Trial by trial: editing a minibinder against 7,8-dihydroneopterin aldolase

The target is 7,8-dihydroneopterin aldolase from Bacteroidales: MKTEIVINDMEFFAYHGFYPVEQKVGCRYTVDLTMRLKTDALESDRLSDTLNYEEVYRAVREEMEKPSKLIEHVAKRILERLRGDFPIIEGMTLQLYKHNPPLGGQVGKVSVRLTD
The starting binder, an 85-residue minibinder: SKQERKFEIAEKLLEIAKKDPEKFKKSFKKLLKEVKDKSPEDKYQAFLDFFIQYGKEHGVDVEDPDEAEYVKQKLVKYFAPELSQ

Predicted complex (target, then binder):
Amino acid sequence: MKTEIVINDMEFFAYHGFYPVEQKVGCRYTVDLTMRLKTDALESDRLSDTLNYEEVYRAVREEMEKPSKLIEHVAKRILERLRGDFPIIEGMTLQLYKHNPPLGGQVGKVSVRLTD
Amino acid sequence: SKQERKFEIAEKLLEIAKKDPEKFKKSFKKLLKEVKDKSPEDKYQAFLDFFIQYGKEHGVDVEDPDEAEYVKQKLVKYFAPELSQ
Repeated sequence: MKTEIVINDMEFFAYHGFYPVEQKVGCRYTVDLTMRLKTDALESDRLSDTLNYEEVYRAVREEMEKPSKLIEHVAKRILERLRGDFPIIEGMTLQLYKHNPPLGGQVGKVSVRLTD
Repeated sequence: SKQERKFEIAEKLLEIAKKDPEKFKKSFKKLLKEVKDKSPEDKYQAFLDFFIQYGKEHGVDVEDPDEAEYVKQKLVKYFAPELSQ
């Protein structure tokens, strides 16, 4: 049996962007996160043996608060942070959405998806 | 659709800004100085209010926060090299 924990629709206002002014103005982002736990995670009813969702959210928020030029870099940084902080996570899929991207066409959002 | 309206409003306001780019840039640079020390939420709202008012001044209704955000994204991107000085 494989256990997945999913945190969807984590909303942030963050200051990522290539140009300096983009990093002053900010933009809306959403993070979806799926975390695959090691196989024995269901065999214990101990909080220390499972994932603390509040701590995961806080780690994601802290990385989102650090401006970067590229959303791909932000997504990678979040993944590396979570892998380091939560060894119970065997693998994860992270999707970072930028809302209203100024791509020159009718695009509502763009996203990066990392699978580890 | 709401999506089509959002893009039409942004295109219209971009064309307006392109007709008098120095006026737009001057007003927006003033805003950047005014919000420098505000919280993220207060900055976000100040930027939305700016583009709602910019639309109003040019006869374009920007009433939805999502519309105002997209107008912001499009115009800021277009003028970004000049606004980043």
The structures here are computed, and so is every verdict on binding, which comes from how a structure prediction model judged the interface; nothing was measured.

Q: The first reference, meaning the best design so far, is the starting binder. On its helix 2, F28 lies against the target's V25. What's the likely effect of F28G?

A: Likely a loss in binding, and a large one. The model no longer settles on a placement it trusts, so there are no new contacts to read. Glycine has no side chain to offer V25, which probably leaves a hole where a greasy ring had been. The reference stays as it was.

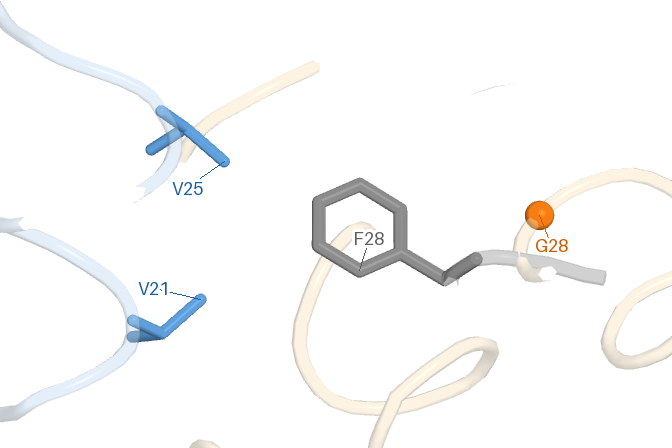
Close-up of F28G, with the old side chain in gray, the new one in orange and the target's V21 and V25 in blue. Dashes in these pictures mark polar contacts in a single prediction; the discussion ignores those that don't recur across predictions.

Q: K74 sits on the binder's helix 4 and only grazes the target's P102. Does K74I disrupt the binder's association with the target?

A: No, association is predicted to be essentially unaffected. I74 rests more firmly on P102, and the binder's F7 picks up G104, but K77 lets go of the target's Y19. A nonpolar side chain suits proline, yet the gains and the loss may roughly cancel. The reference is unchanged.

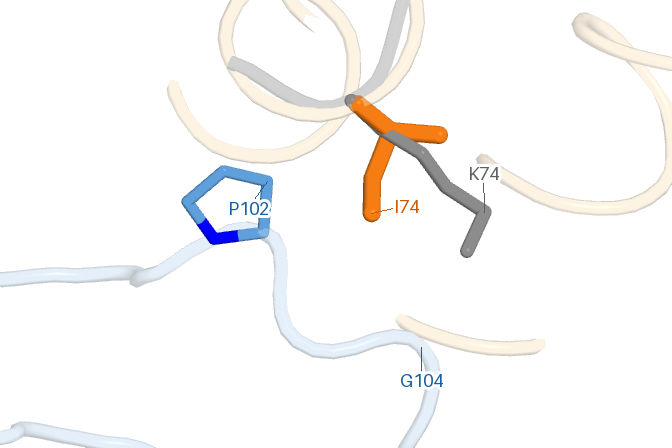
Close-up of K74I beside the target's P102 and G104.

Q: A80, near the end of helix 4, sits against the target's Y19. Would it be possible for you to tell me how binding shifts, if at all, with the A80V variant of this binder?

A: It is predicted to shift downward, so the edit is dropped. V80 still meets Y19 and adds V21, while K77 gains a hydrogen bond to the backbone of P102. However, P81 loses Y19, L83 loses V21 and Y44 loses R28. The extra bulk may be crowding out neighbors that were already well placed.

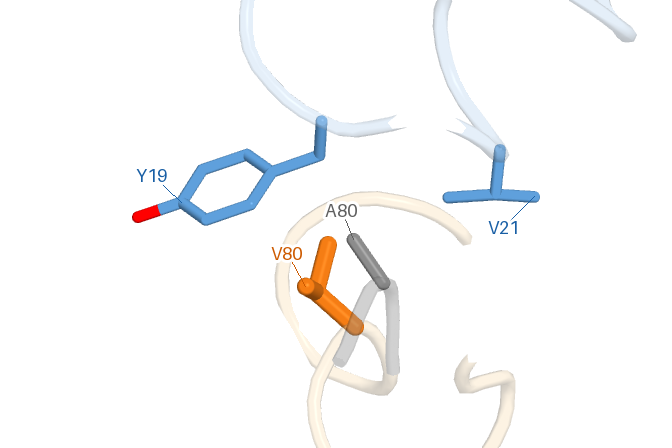
Close-up of A80V with the target's Y19 and V21.

Q: E69 is a busy residue on helix 4. It forms a salt bridge with the target's R28, also packs against it and hydrogen-bonds to its backbone, and makes another hydrogen bond to N100. Does the E69W variant outperform the reference at binding?

A: No, it is predicted to underperform by a wide margin. No reliable placement remains, so the new contacts can't be described. Tryptophan is bulky and carries no negative charge, so it can't replace the salt bridge to R28, a likely reason for the loss. The reference stands.

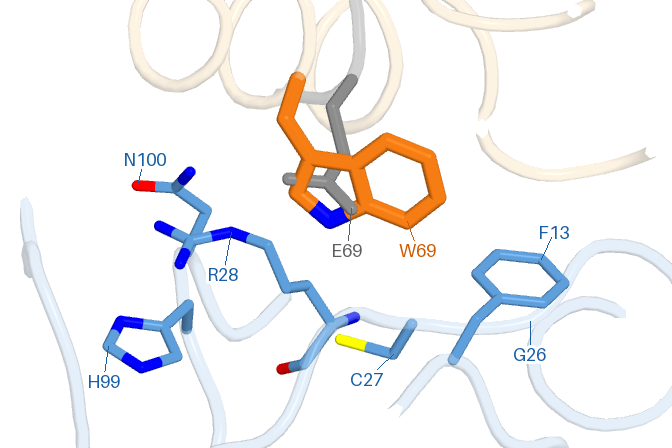
Close-up of E69W among the target's F13, G26, C27, R28, H99 and N100.

Q: Back to A80, which touches the target's Y19, this time with a much larger replacement. Does A80F strengthen how the binder holds onto the target?

A: No, binding is predicted to get weaker. F80 merely brushes V21 and gives up Y19, and K77 loses Y19 too. K72 comes away from V25, though Y44 gains G26 and E69 gains packing on N100. The ring is probably too big for a place that alanine fills neatly. The reference is kept.

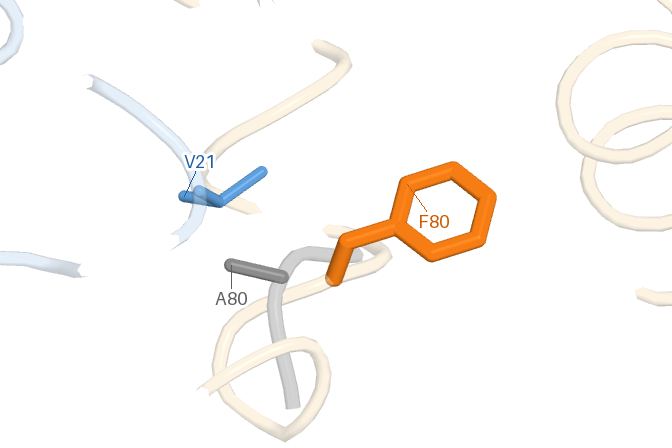
Close-up of A80F, with the old binder laid onto the new pose and the target's V21 drawn.

Q: Two edits arrive together. Q3, on helix 1, skims the target's G108, and D66, on helix 4, hydrogen-bonds to N100. What's the likely effect of Q3R/D66I?

A: Likely a loss in binding, again a large one. R3 only skims Q106, and I66 finds no lasting contact with the target. K77 gains a salt bridge with E22 but leaves Y19. Isoleucine can't make the polar contact that aspartate made with N100, which may matter here, though the pair can't be split to prove it. The reference carries on unedited.

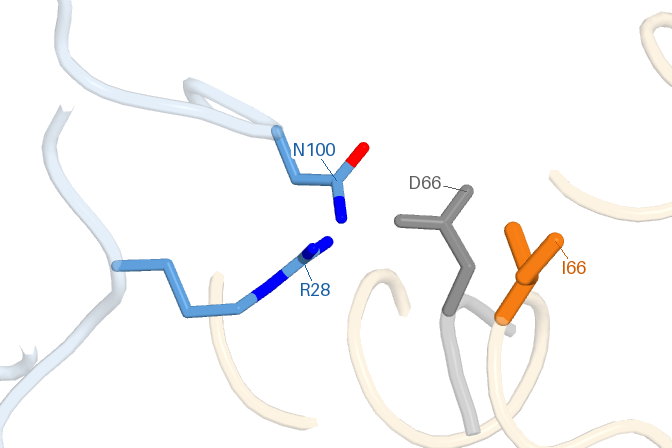
Close-up of D66I near the target's R28 and N100.

Q: L32, on helix 2, lightly touches the target's V21, K24 and V25. Does L32K disrupt the binder's association with the target?

A: Yes, the model expects association to be disrupted. K32 lies along K24, setting one positive charge beside another, a plausible source of the loss. Elsewhere F28 reaches V21 and Y44 reaches G26, but Y44 and E69 lose packing on R28, and P81 leaves Y19. The edit isn't kept.

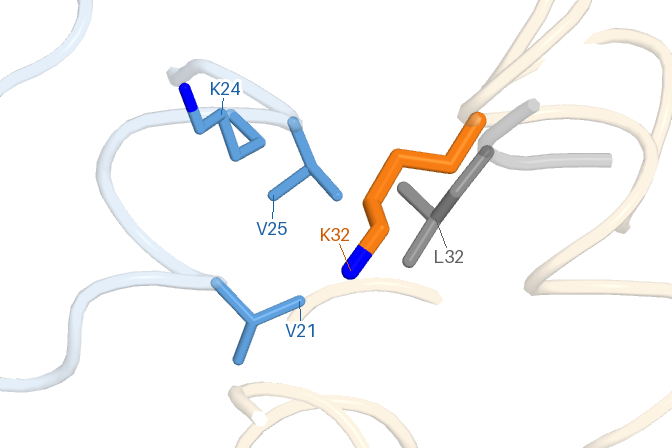
Close-up of L32K beside the target's V21, K24 and V25.

Q: S84, close to the binder's C-terminal end, packs on the target's P20 and hydrogen-bonds to the backbone of V21. Would it be possible for you to tell me how binding shifts, if at all, with the S84D variant of this binder?

A: It is predicted to shift upward, and S84D joins the reference. D84 keeps both of the old contacts and adds packing on V21. K77 also gains a hydrogen bond to the backbone of P102, while P81 loses Y19. Aspartate is a little larger than serine and still polar, so it may simply fill this spot better.

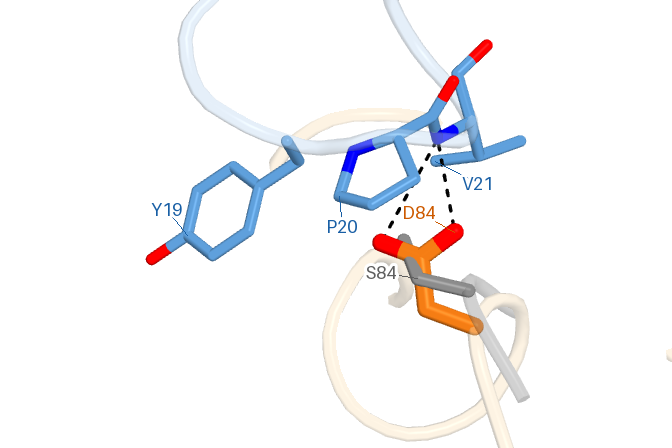
Close-up of S84D with the target's Y19, P20 and V21.

Q: In the updated reference, F28 still packs on the target's V25, and D66 now has a salt bridge with R28 as well as its hydrogen bond to N100. Does the F28Y/D66K variant outperform the reference at binding?

A: No, it is predicted to underperform badly. The model finds no placement it can stand behind, so neither new side chain can be assigned a contact. Lysine would put a positive charge near R28, where a negative one had been, and that is a likely problem. How much F28Y contributes remains unknown. Neither edit is retained.

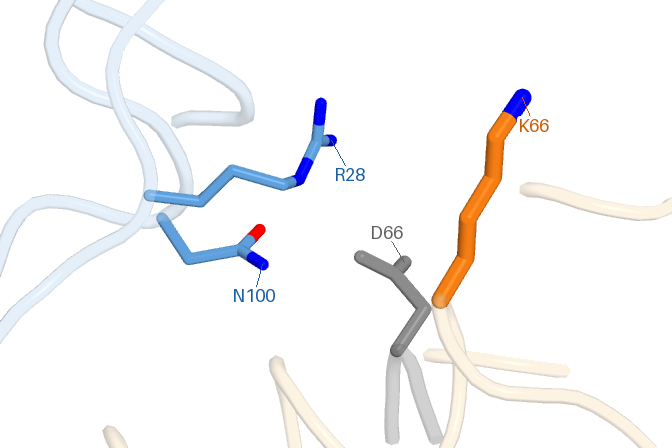
Close-up of D66K near the target's R28 and N100.

Q: F7, on helix 1, packs on the target's Q106. Does F7L strengthen how the binder holds onto the target?

A: No, binding is predicted to weaken. L7 keeps Q106 and adds G105, and Q3, E41 and F47 gain packing on Q106, F13 and K24. Against that, E69 loses its salt bridge with R28, Q73 loses N100 and K77 loses its hydrogen bond to P102. Leucine lacks phenylalanine's flat ring, which may seat the helix less well. The reference holds.

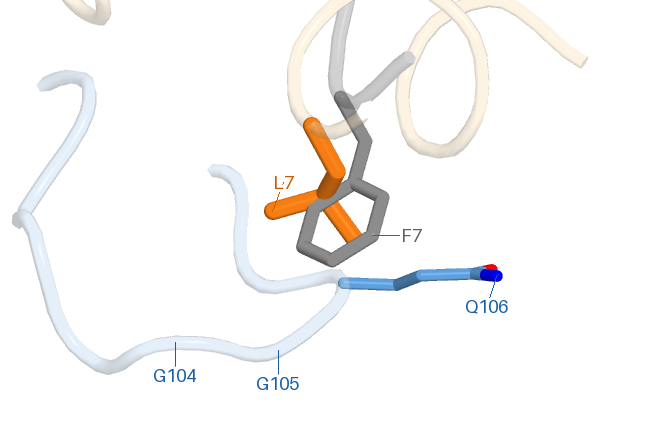
Close-up of F7L with the target's G104, G105 and Q106.

Q: L32 returns, still only skimming the target's V21, K24 and V25. What's the likely effect of L32I?

A: Likely no real change. I32 skims V21 and K24 much as leucine did. Q73 gains a hydrogen bond to the backbone of N100 but loses P102, while Y44 and E69 lose packing on R28. Isoleucine is as nonpolar as leucine and about the same size, which fits the flat result. The edit isn't adopted.

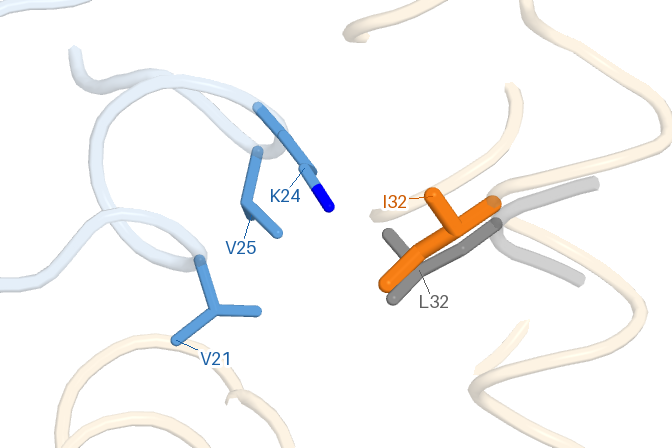
Close-up of L32I beside the target's V21, K24 and V25.

Q: Next comes another pair. E69 holds the target's R28 by salt bridge, packing and a backbone hydrogen bond, and also hydrogen-bonds to N100. D84 packs on P20 and V21 and hydrogen-bonds to V21's backbone. Does E69T/D84I disrupt the binder's association with the target?

A: Yes, association is predicted to be severely disrupted. The model can't place this variant with any assurance, so its contacts are unknown. Both edits remove a negative charge, and threonine can't form a salt bridge with R28. The shares of the two edits can't be separated. The reference is untouched.

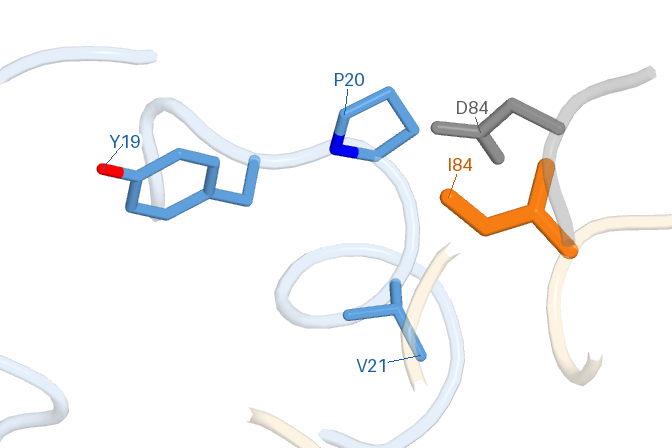
Close-up of D84I with the target's Y19, P20 and V21.

Q: Now E69 alone, with the same contacts to the target's R28 and N100, is swapped for a shorter acid. Would it be possible for you to tell me how binding shifts, if at all, with the E69D variant of this binder?

A: It is predicted to shift upward, and E69D is carried forward alongside S84D. D69 keeps the salt bridge with R28 and the hydrogen bond to N100, but gives up the packing on R28 and the bond to its backbone. Q73 gains a hydrogen bond to the backbone of N100 and loses P102, and P81 regains Y19. The acid is kept in a smaller form, which may fit better, though the contacts alone don't fully account for the gain.

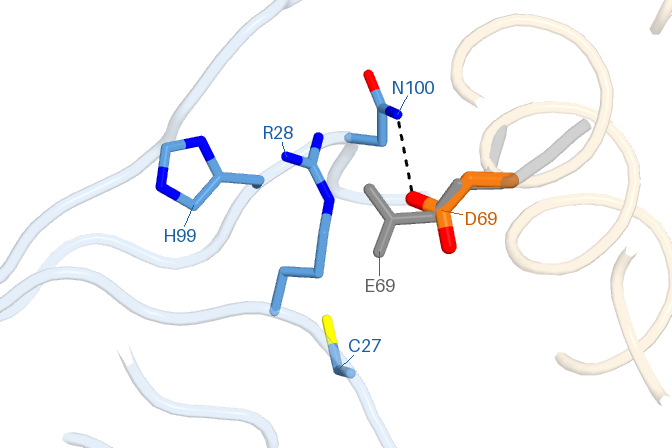
Close-up of E69D with the target's C27, R28, H99 and N100.

Q: K6, on helix 1, hydrogen-bonds to the target's N100, and A80 sits on Y19. Does the K6R/A80V variant outperform the reference at binding?

A: No, it is predicted to fall far short. R6 keeps the bond to N100, and V80 touches Y19 and V21. Q3 gains a hydrogen bond to the backbone of Q106, while P81 loses Y19. Valine's added bulk is a reasonable suspect, since A80V also lost ground alone on the earlier reference, but K6R was never tried by itself. Both edits are set aside.

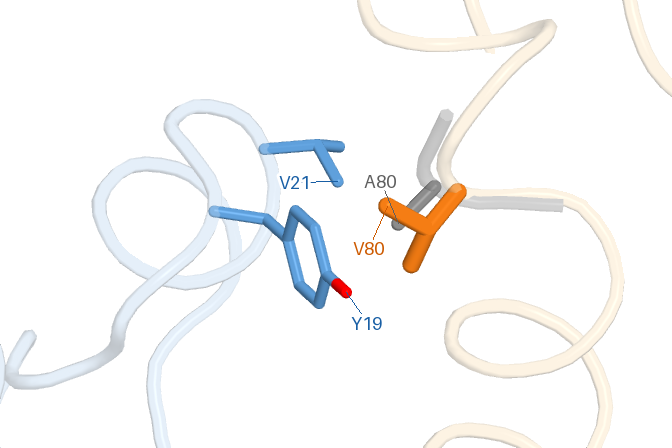
Close-up of A80V with the target's Y19 and V21.

Q: E4, on helix 1, just reaches the target's Q106. K72, on helix 4, packs on V25 and hydrogen-bonds to the backbone of G26. Does E4R/K72M strengthen how the binder holds onto the target?

A: Yes, it is predicted to strengthen binding, and both edits enter the reference. R4 has no lasting contact, and M72 stays on V25 without the bond to G26. E11 now packs on and hydrogen-bonds to Q106, and F7 reaches G108, though Y44 loses R28 and Q73 loses N100. Methionine's uncharged side chain suits V25, but the gain belongs to the pair.

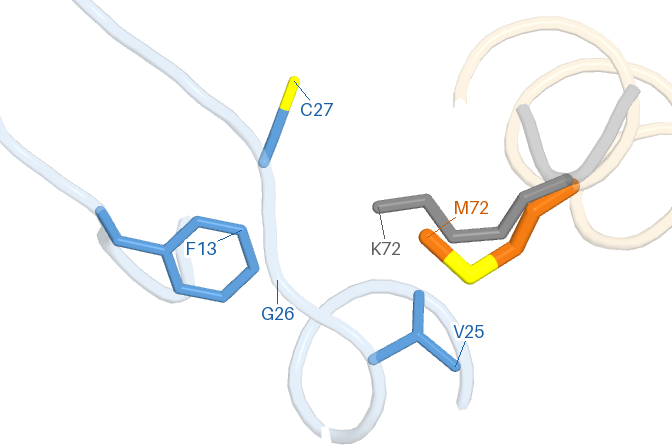
Close-up of K72M with the target's F13, V25, G26 and C27.

Q: D69 has a salt bridge with the target's R28 and a hydrogen bond to N100. What's the likely effect of D69E, which brings back the longer acid?

A: Likely a loss in binding. E69 keeps both contacts and again packs on R28. Yet D66 loses a hydrogen bond from its own backbone to N100, and Y70 loses one to the backbone of V107. The longer side chain may disturb these neighbors. The reference keeps D69.

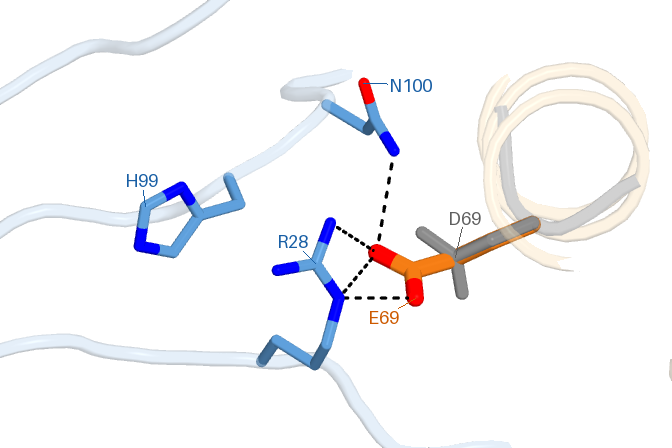
Close-up of D69E with the target's R28, H99 and N100.

Q: K43, on helix 3, has no lasting contact with the target. Does K43R disrupt the binder's association with the target?

A: No, association is predicted to be about the same. R43 just brushes Y15, and L32 gains packing on V21. Trading one positive side chain for another at the interface's edge would be expected to change little. The reference stays put.

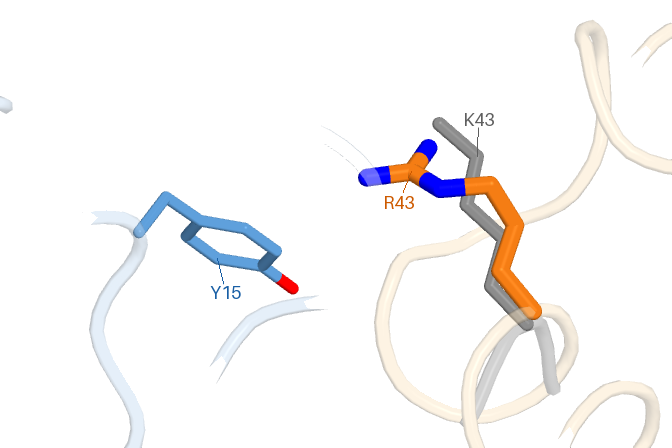
Close-up of K43R near the target's Y15.

The best design overall is therefore the reference from the E4R/K72M trial, which also carries S84D and E69D. It is predicted to bind far better than the starting binder.
The final binder: SKQRRKFEIAEKLLEIAKKDPEKFKKSFKKLLKEVKDKSPEDKYQAFLDFFIQYGKEHGVDVEDPDEADYVMQKLVKYFAPELDQ

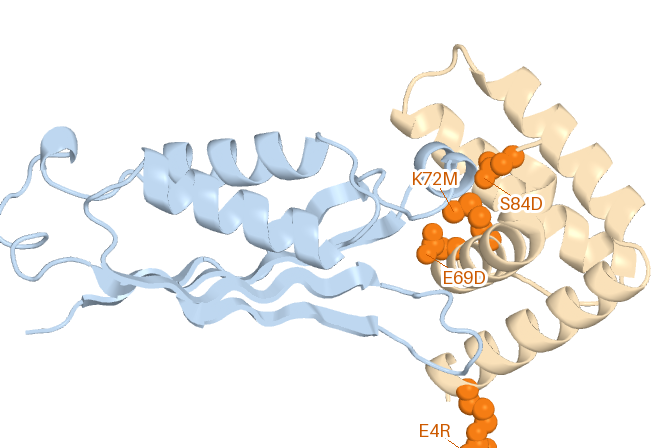
The whole final complex, with the target in pale blue, the binder in pale orange and the side chains that differ from the start shown as orange spheres.

What does this target want from a binder? The predictions favor a helix 4 that does most of the work. Position 69 should carry a short acid facing R28 and N100: aspartate beat glutamate in both directions, and tryptophan failed. Position 66 also looks best as an acid, though it was only ever changed alongside other edits. Position 84 favors aspartate over serine, near P20 and V21. Position 80 should stay small beside Y19, since valine and phenylalanine both cost binding. Methionine at 72 looks suitable against V25, with the caveat that it came with E4R.

On the other helices, keep phenylalanine at 7, near Q106, and a large nonpolar side chain at 28, against V25; glycine there was ruinous, and tyrosine was never tested alone. Position 32 accepts leucine or isoleucine but not lysine, which lands beside K24. Positions 43 and 74 tolerated the one swap each received. Y70 and K77 make several contacts in the final model but were never edited, so their importance is still a guess. Above all, avoid losing negative charge near R28, adding positive charge near K24, and crowding Y19.